Designing a minibinder against ribosomal protein bL21

A phenylalanine sits on a strand of the large ribosomal subunit protein bL21, its ring facing the second helix of a 78-residue minibinder. Around it lie other nonpolar strand residues and a loop carrying glycine, arginine and proline. All structures and binding effects described here come from computation, and none has been measured.

Target sequence: MHAIFETGGKQYAAEKGAVLAVEKLPADKGAQVTFDRVLFIRDGDTFHVGRPLLAGASVHGEVLEQFRADKVVAYKKKRRTGYERNRGHRQHLTRVRVTEIRAA

Starting binder sequence: DVYSMSREELYRRAMERLERYIEREGIEVELSEEMKEDKFRIFLATLENHKELDFEEAFEAEIRIVRVMLEEEAAAQQ

Here is the predicted structure of the unmutated complex.
Amino acid sequence: MHAIFETGGKQYAAEKGAVLAVEKLPADKGAQVTFDRVLFIRDGDTFHVGRPLLAGASVHGEVLEQFRADKVVAYKKKRRTGYERNRGHRQHLTRVRVTEIRAA
Amino acid sequence: DVYSMSREELYRRAMERLERYIEREGIEVELSEEMKEDKFRIFLATLENHKELDFEEAFEAEIRIVRVMLEEEAAAQQ
Repeated sequence: MHAIFETGGKQYAAEKGAVLAVEKLPADKGAQVTFDRVLFIRDGDTFHVGRPLLAGASVHGEVLEQFRADKVVAYKKKRRTGYERNRGHRQHLTRVRVTEIRAA
Repeated sequence: DVYSMSREELYRRAMERLERYIEREGIEVELSEEMKEDKFRIFLATLENHKELDFEEAFEAEIRIVRVMLEEEAAAQQ
């Protein structure tokens, strides 16, 4: 069973056991988290497409760590303009293991 | 008008639009026939869910789902 869910304005693909790096969540390592904005579920040959969300569907996970992404090196094509202000910025992310996908 | 098109014409237009999106976004992916069929099924479901949308609006609605699938496949192909 595969799902696509949204959190922090971004979309992610999930299946049981997947490890994802999502936008920062206010949760400690070991906390259980629930993502209730599910856009799509595939169960075998059956597709469930939300309107835009699938009511009652959820993706469950366990927080593995809070971390910062590797530095973004964005100066390759835009080197001539302003890149140094953003050079050292690292996104705050939460690593989550998907534990369960519930179809509505 | 999407609701007056044959299924074959709708598929052709949907795949052409998807290919333009992939090229514009710079996604390095090769689409199998299975992937094309899966993405078309999502497009048809989007039209059914939102009968008020025209072709481009339906594409914009589905791409939130489809973009994730494209990026996963692109990563797997690298």

That phenylalanine is target F47. At the start, binder helix 2 lies against target F40, R42, F47 and V49, the following loop meets target R51, and helix 3 covers target I4, Q11, Y12, A13, L39 and F40. Every mutation is in the binder, and each mutant is built on and compared with the best design so far.

What happens with I42Q, in helix 2?

Prediction: Affinity decreases sharply. Binder I42 rests against the rings of target F40 and F47, whereas the glutamine mutant cannot be placed reliably on the target. A polar amide is probably a poor substitute for a branched hydrocarbon in this aromatic patch.

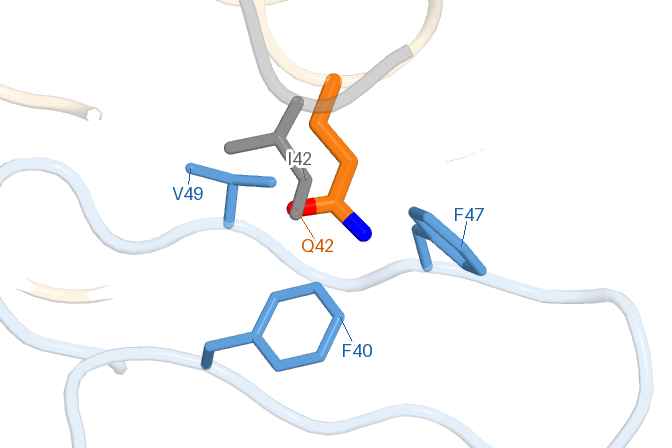
I42Q laid onto the earlier design's pose near target F40, F47 and V49, with the old side chain gray, the new one orange and target residues blue. Here and below, any dashes link polar atoms that lie close in one sampled model; the description keeps to bonds found in a majority of the models.

How does N49Q, at the end of helix 2, compare?

Prediction: The modelled interaction gets stronger, and N49Q is carried forward. The asparagine hydrogen-bonds to the backbone of target V49 and touches target R51. Glutamine, one carbon longer, gives up R51 but bonds to the backbone of both F47 and V49, suggesting that its reach suits the strand's edge.

The neighbours also shift. Binder A45 moves from target V49 to F47, binder T46 meets V49, and binder H50 gains a hydrogen bond to the V49 backbone. Binder D38 loses touch with F47, and binder R41 loses its bond to the backbone of target D45.

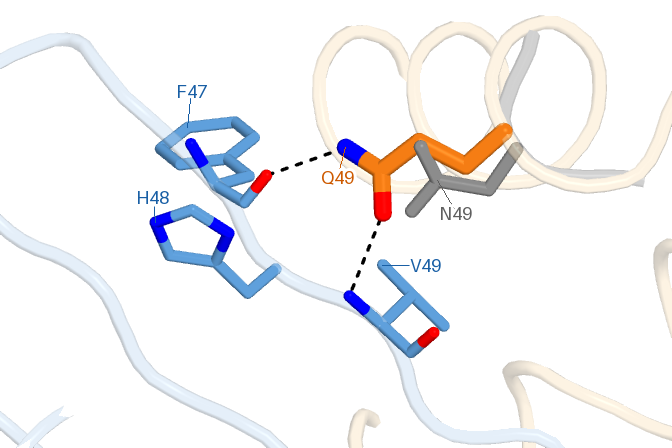
N49Q beside target F47, H48 and V49, with the old binder laid onto the new pose.

What does I42P do?

Prediction: It is far inferior by the score. No dependable binding arrangement emerges once the isoleucine against target F40 and F47 is replaced. Proline is nonpolar, but it is shorter and lacks the backbone NH that a helix uses, so it may both underfill the site and distort helix 2.

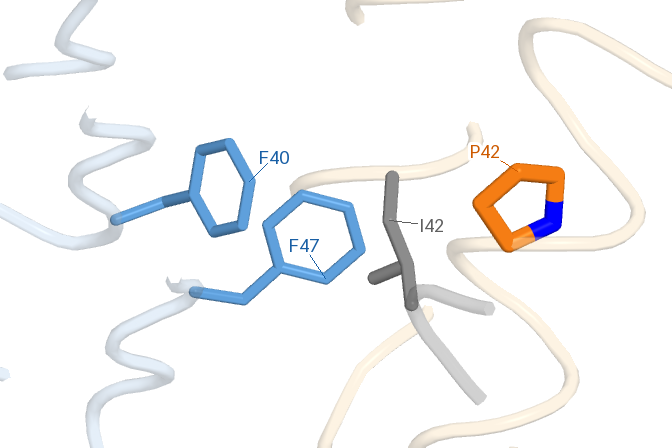
I42P laid onto the earlier design's pose, with target F40 and F47.

What is the effect of E62T, in helix 3?

Prediction: Affinity increases, so the best design so far becomes N49Q/E62T. Neither glutamate nor threonine makes steady contact with the target here, although nearby binder R64 now leans on target P52. The effect may be indirect, and the contacts do not establish its cause.

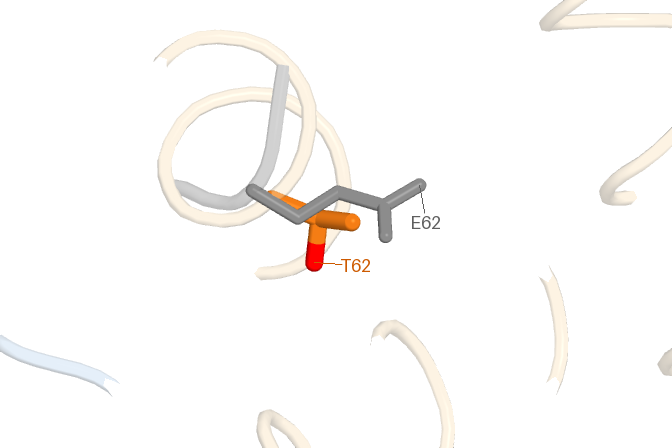
E62T, with no target residue close enough to be drawn.

How does the binder fare with I42R?

Prediction: The modelled interaction gets much weaker, and the binder's position is again uncertain. Arginine brings a long, charged side chain to the spot where isoleucine meets target F40 and F47, with the target's own R42 nearby. Together, the mutants at this position suggest a need for a compact nonpolar residue that fits a helix.

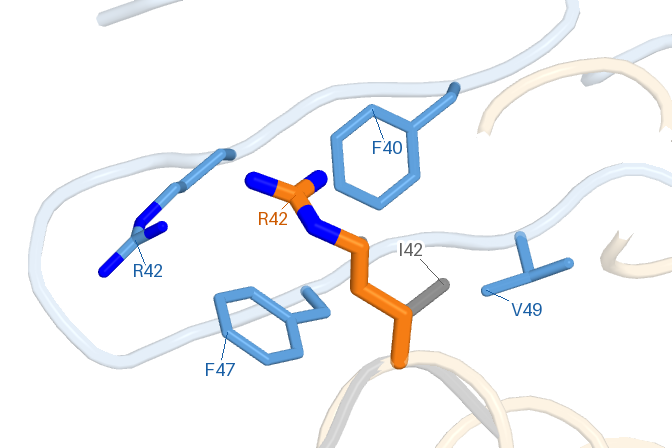
I42R laid onto the earlier design's pose, among target F40, R42, F47 and V49.

What follows from L53F, in the loop between helices 2 and 3?

Prediction: Affinity is about unchanged, and leucine stays. Binder L53 lies against target R51, while phenylalanine only grazes it. An aromatic ring can stack on arginine, but this one appears to gain nothing from the opportunity.

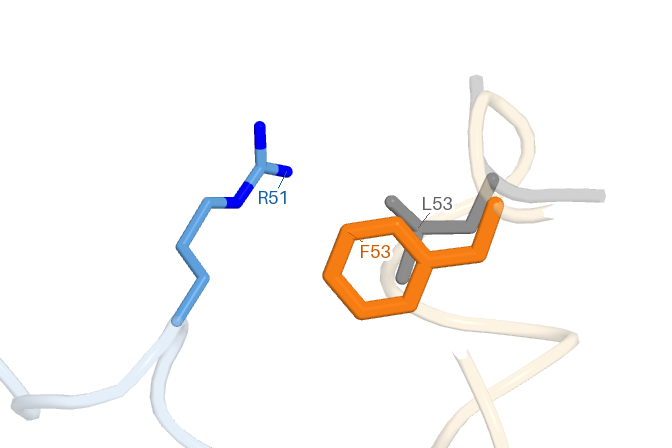
L53F beside target R51.

What about A61Q, in helix 3?

Prediction: The mutation is harmless but brings no clear gain, and it is not kept. Alanine makes no lasting contact, whereas glutamine hydrogen-bonds to the backbone of target G50 and touches target P52. The cost of taking an amide out of water may cancel what these contacts offer.

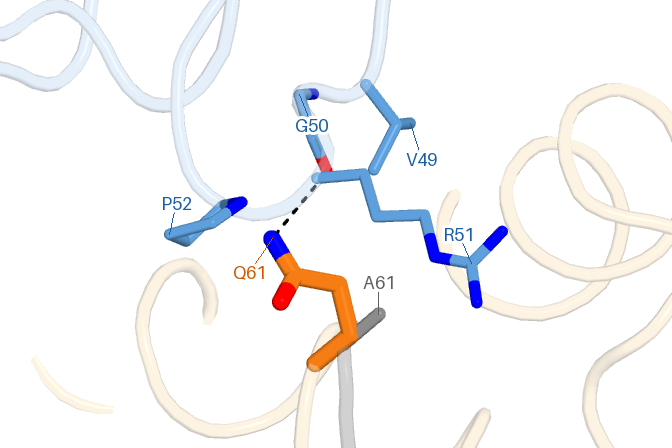
A61Q with target V49, G50, R51 and P52.

Does E52Q, in the binder's loop, alter binding?

Prediction: The modelled interaction stays about as strong, and glutamate is retained. Binder E52 lies along target R51 and forms a salt bridge with it. Glutamine has no steady contact, while binder I65 picks up target V49. The bridge may be worth little, as is common for charge pairs exposed to water.

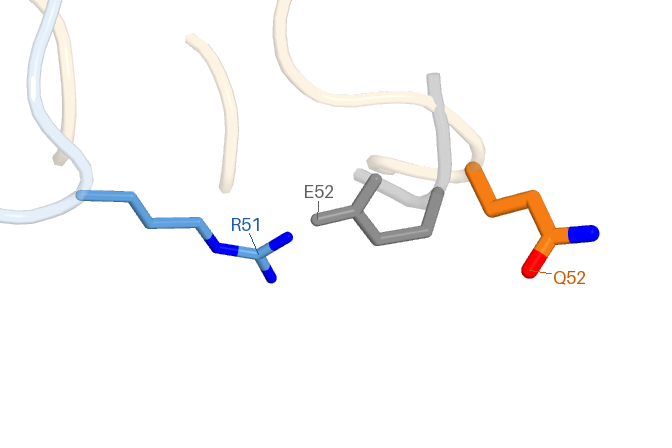
E52Q beside target R51.

What comes of Q49M?

Prediction: Binding is greatly diminished. Methionine touches target H48 and V49 but cannot reproduce glutamine's hydrogen bonds to the backbone of F47 and V49. Binder T46 also loses its contact with V49. Since the two side chains are similar in length, the amide is probably what matters.

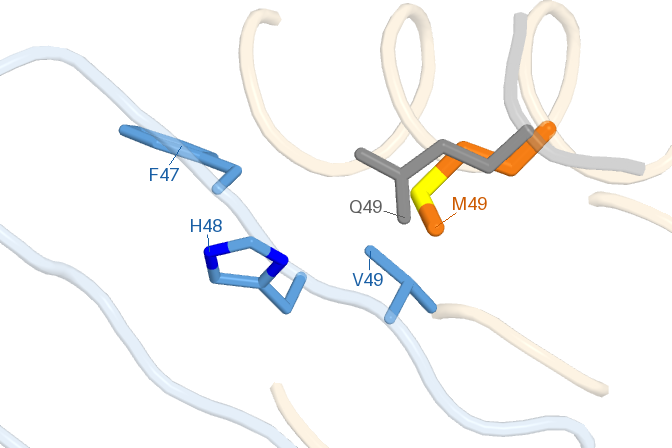
Q49M with target F47, H48 and V49.

How does H50Y, just after helix 2, perform?

Prediction: It is inferior by the score. Histidine bonds to the backbone of target V49 and rests on R51. Tyrosine keeps R51, but bonds to and lies against target G50 instead. Binder T46 loses target V49, binder E52 loses its salt bridge with R51, and binder R64 loses target P52. The larger ring seems to unsettle the surrounding fit.

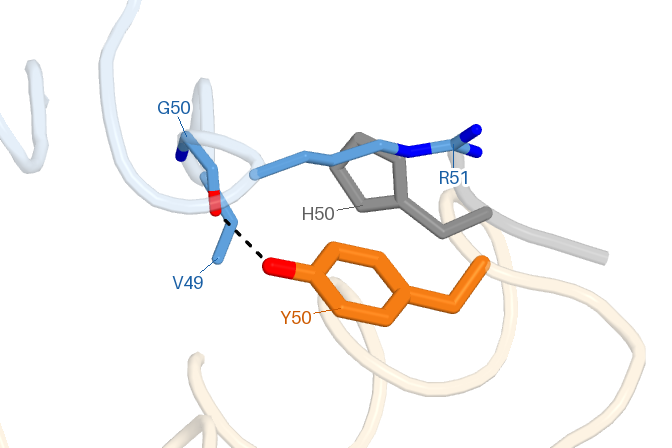
H50Y with target V49, G50 and R51.

What is the result of A45D, in helix 2?

Prediction: The mutation is very harmful. The methyl group of binder A45 sits against target F47, and with aspartate there the complex has no reliable model. A carboxylate pressed against this ring would probably lose water without finding a partner.

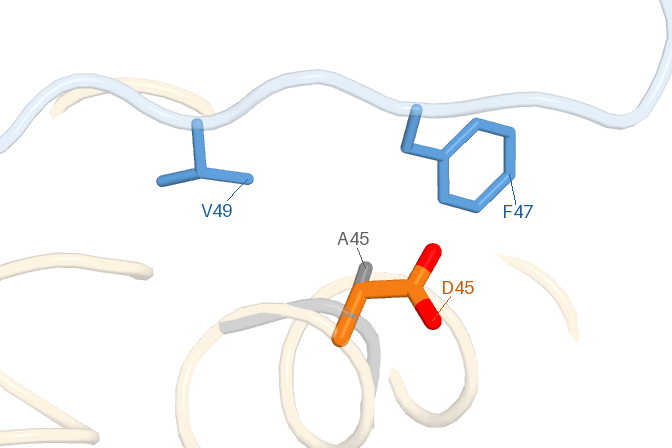
A45D near target F47 and V49.

And A45W, at the same position?

Prediction: Affinity falls steeply. Tryptophan keeps alanine's contact with target F47 and adds one with target T46, so a wider footprint is no guarantee of improvement. Taken with the aspartate mutant, this suggests a close approach best served by a small, uncharged side chain.

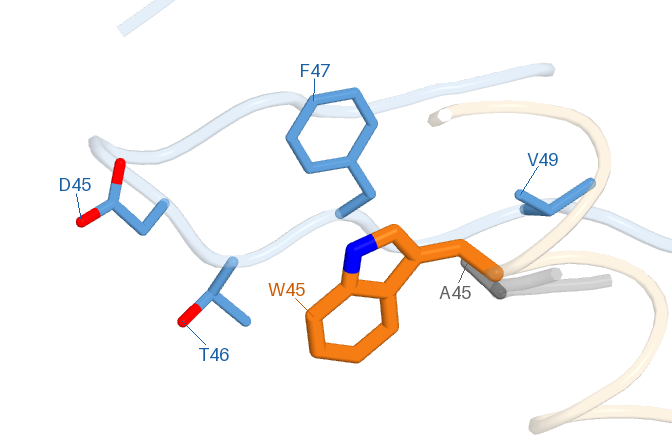
A45W among target D45, T46, F47 and V49.

What does T46V do, one residue along helix 2?

Prediction: The modelled interaction gets weaker. Valine touches target V49 just as threonine does. Binder Q49 also gains contact with V49, and binder R64 forms a salt bridge with target E6, so the contacts do not explain the decline. Valine has nearly the shape of threonine, which points to the missing hydroxyl as a possible cause.

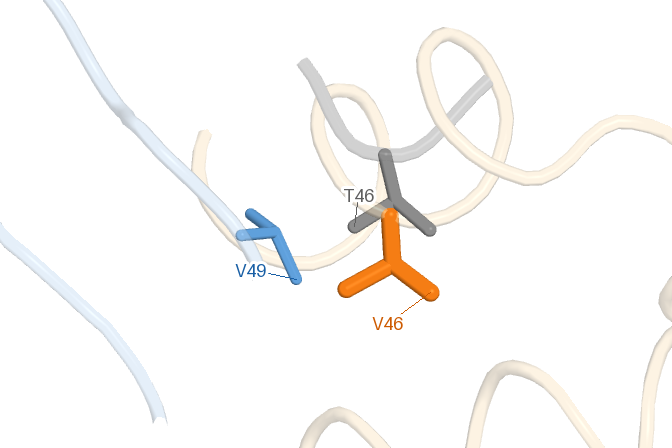
T46V beside target V49.

How does T46I compare with the best design so far?

Prediction: Binding is diminished. Isoleucine likewise preserves the contact with target V49, and binder Q49 again settles against that residue. Both nonpolar replacements are consistent with a useful role for the threonine hydroxyl, although no hydrogen bond from it to the target is seen.

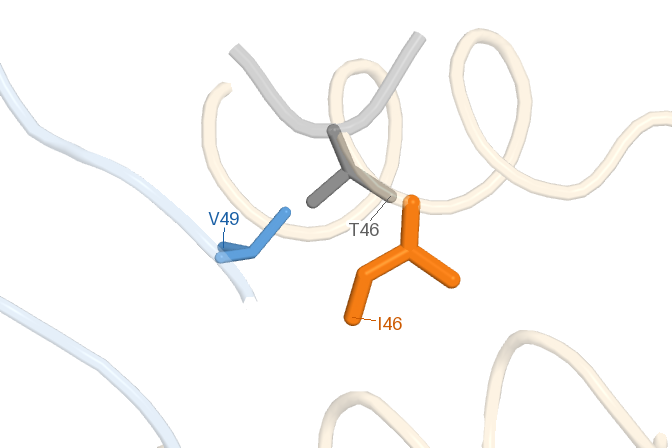
T46I beside target V49.

What happens with A61L, in helix 3?

Prediction: The mutation boosts binding and is carried forward, giving N49Q/A61L/E62T. Where alanine falls short of the target, leucine reaches target V49, R51 and P52. Valine, proline and the carbon stem of arginine offer a largely nonpolar surface, which may explain why leucine helps where glutamine makes no difference.

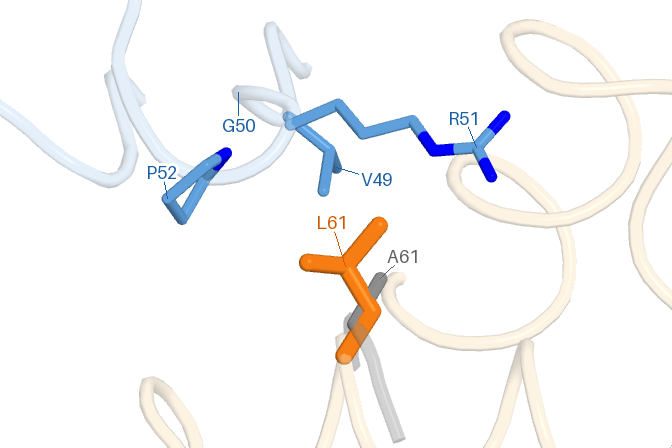
A61L with target V49, G50, R51 and P52.

What does E52Q do now that the binder carries L61?

Prediction: Affinity holds roughly steady, and the mutation is left out. Glutamine again gives up both the salt bridge and the side-by-side contact with target R51, and binder L61 slips off target V49. The bridge looks dispensable in this background too.

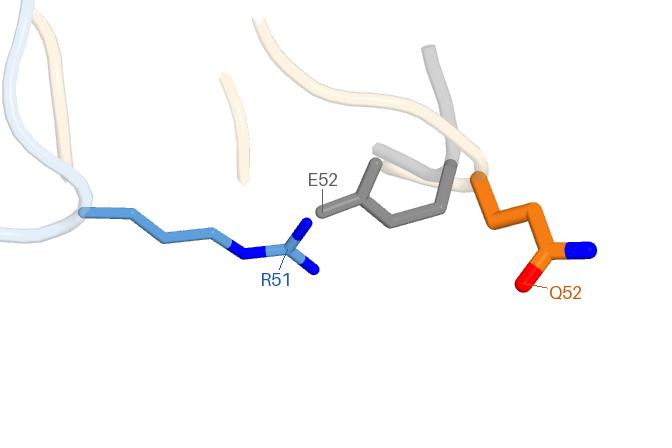
E52Q in the L61 background, with target R51.

What is the effect of D38S, in helix 2?

Prediction: The mutant is about level by the score, and aspartate remains. Binder D38 forms a salt bridge with target R42, while serine makes no persistent contact. This charge pair at the rim of the interface apparently contributes little.

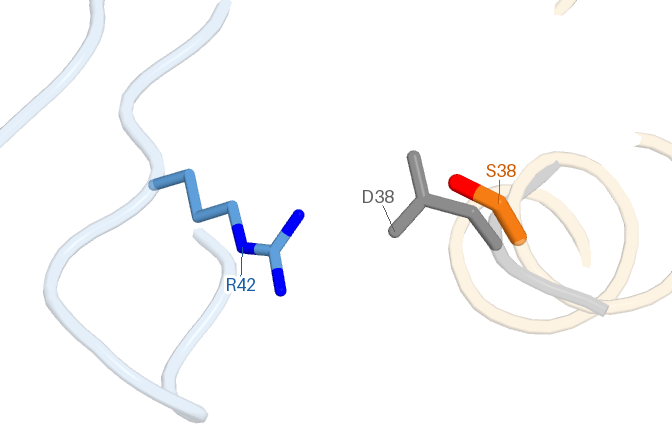
D38S beside target R42.

How does L53E, in the binder's loop, fare?

Prediction: Affinity decreases. Glutamate might seem a natural partner for target R51, yet it makes no steady contact where leucine had one. Binder E52 also stops lying along R51, and binder L61 loses target V49 and P52. Since phenylalanine is tolerated, nonpolar bulk at position 53 may help hold this corner of the binder in shape.

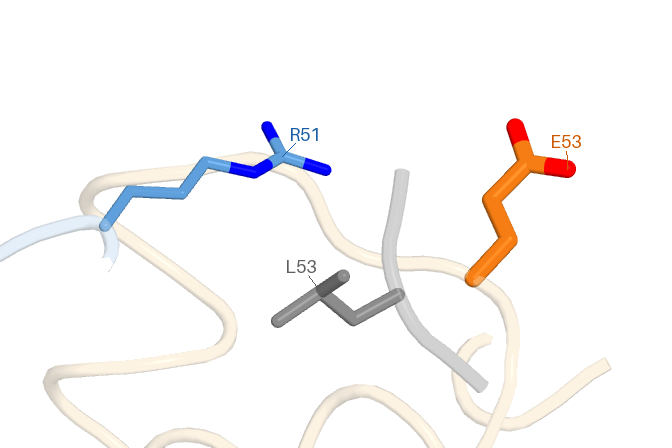
L53E beside target R51.

What follows from the charge reversal E52K?

Prediction: The mutation is harmless, with no clear benefit, and is not adopted. Lysine loses glutamate's contacts with target R51, including the salt bridge, and binder L61 loses target V49. The lysine can probably point into water, away from the like charge.

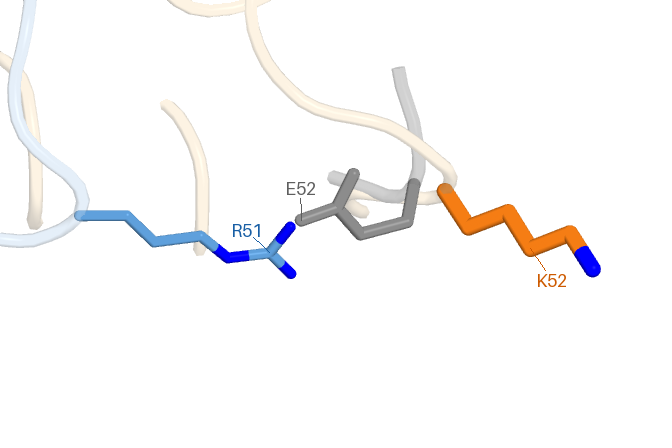
E52K beside target R51.

The best design overall is N49Q/A61L/E62T. Its predicted affinity is far higher than that of the starting binder, and its interface is modelled with confidence.

Final binder sequence: DVYSMSREELYRRAMERLERYIEREGIEVELSEEMKEDKFRIFLATLEQHKELDFEEAFELTIRIVRVMLEEEAAAQQ

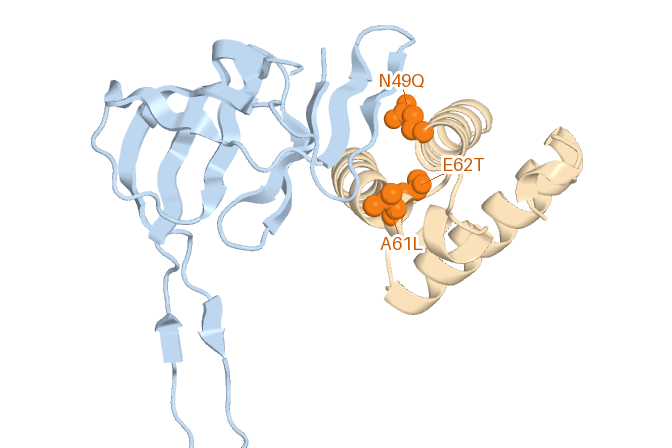
The whole final complex, with the target pale blue, the binder pale orange and the side chains that differ from the start as orange spheres.

The predictions favor a binder that fits closely over the target's aromatic patch. Binder I42 supplies a branched nonpolar side chain against target F40 and F47, and binder A45 a small one against F47. Glutamine, arginine and proline at 42, and aspartate and tryptophan at 45, are all strongly disfavored. In helix 3, binder I65, V68 and M69 extend the nonpolar cover across target I4, Q11, Y12, L39 and F40. Binder R41 and R64 pair with target D45 and E6, respectively. None of these supporting positions is tested by mutation.

Along the target's strand edge, the predictions favor polar groups of the right reach: glutamine at binder position 49 for the backbone of target F47 and V49, and histidine at 50 for the backbone of V49. Methionine at 49 and tyrosine at 50 are best avoided. Threonine is preferred over valine or isoleucine at 46, and over glutamate at 62, though the contacts explain neither preference.

Around target R51 and P52, the predictions favor leucine at binder position 61 and a nonpolar residue, not glutamate, at 53. The salt bridges from binder D38 and E52 can each be removed with little computed effect. This target appears to want snug nonpolar contact and well-placed backbone hydrogen bonds more than opposite charges for its arginines.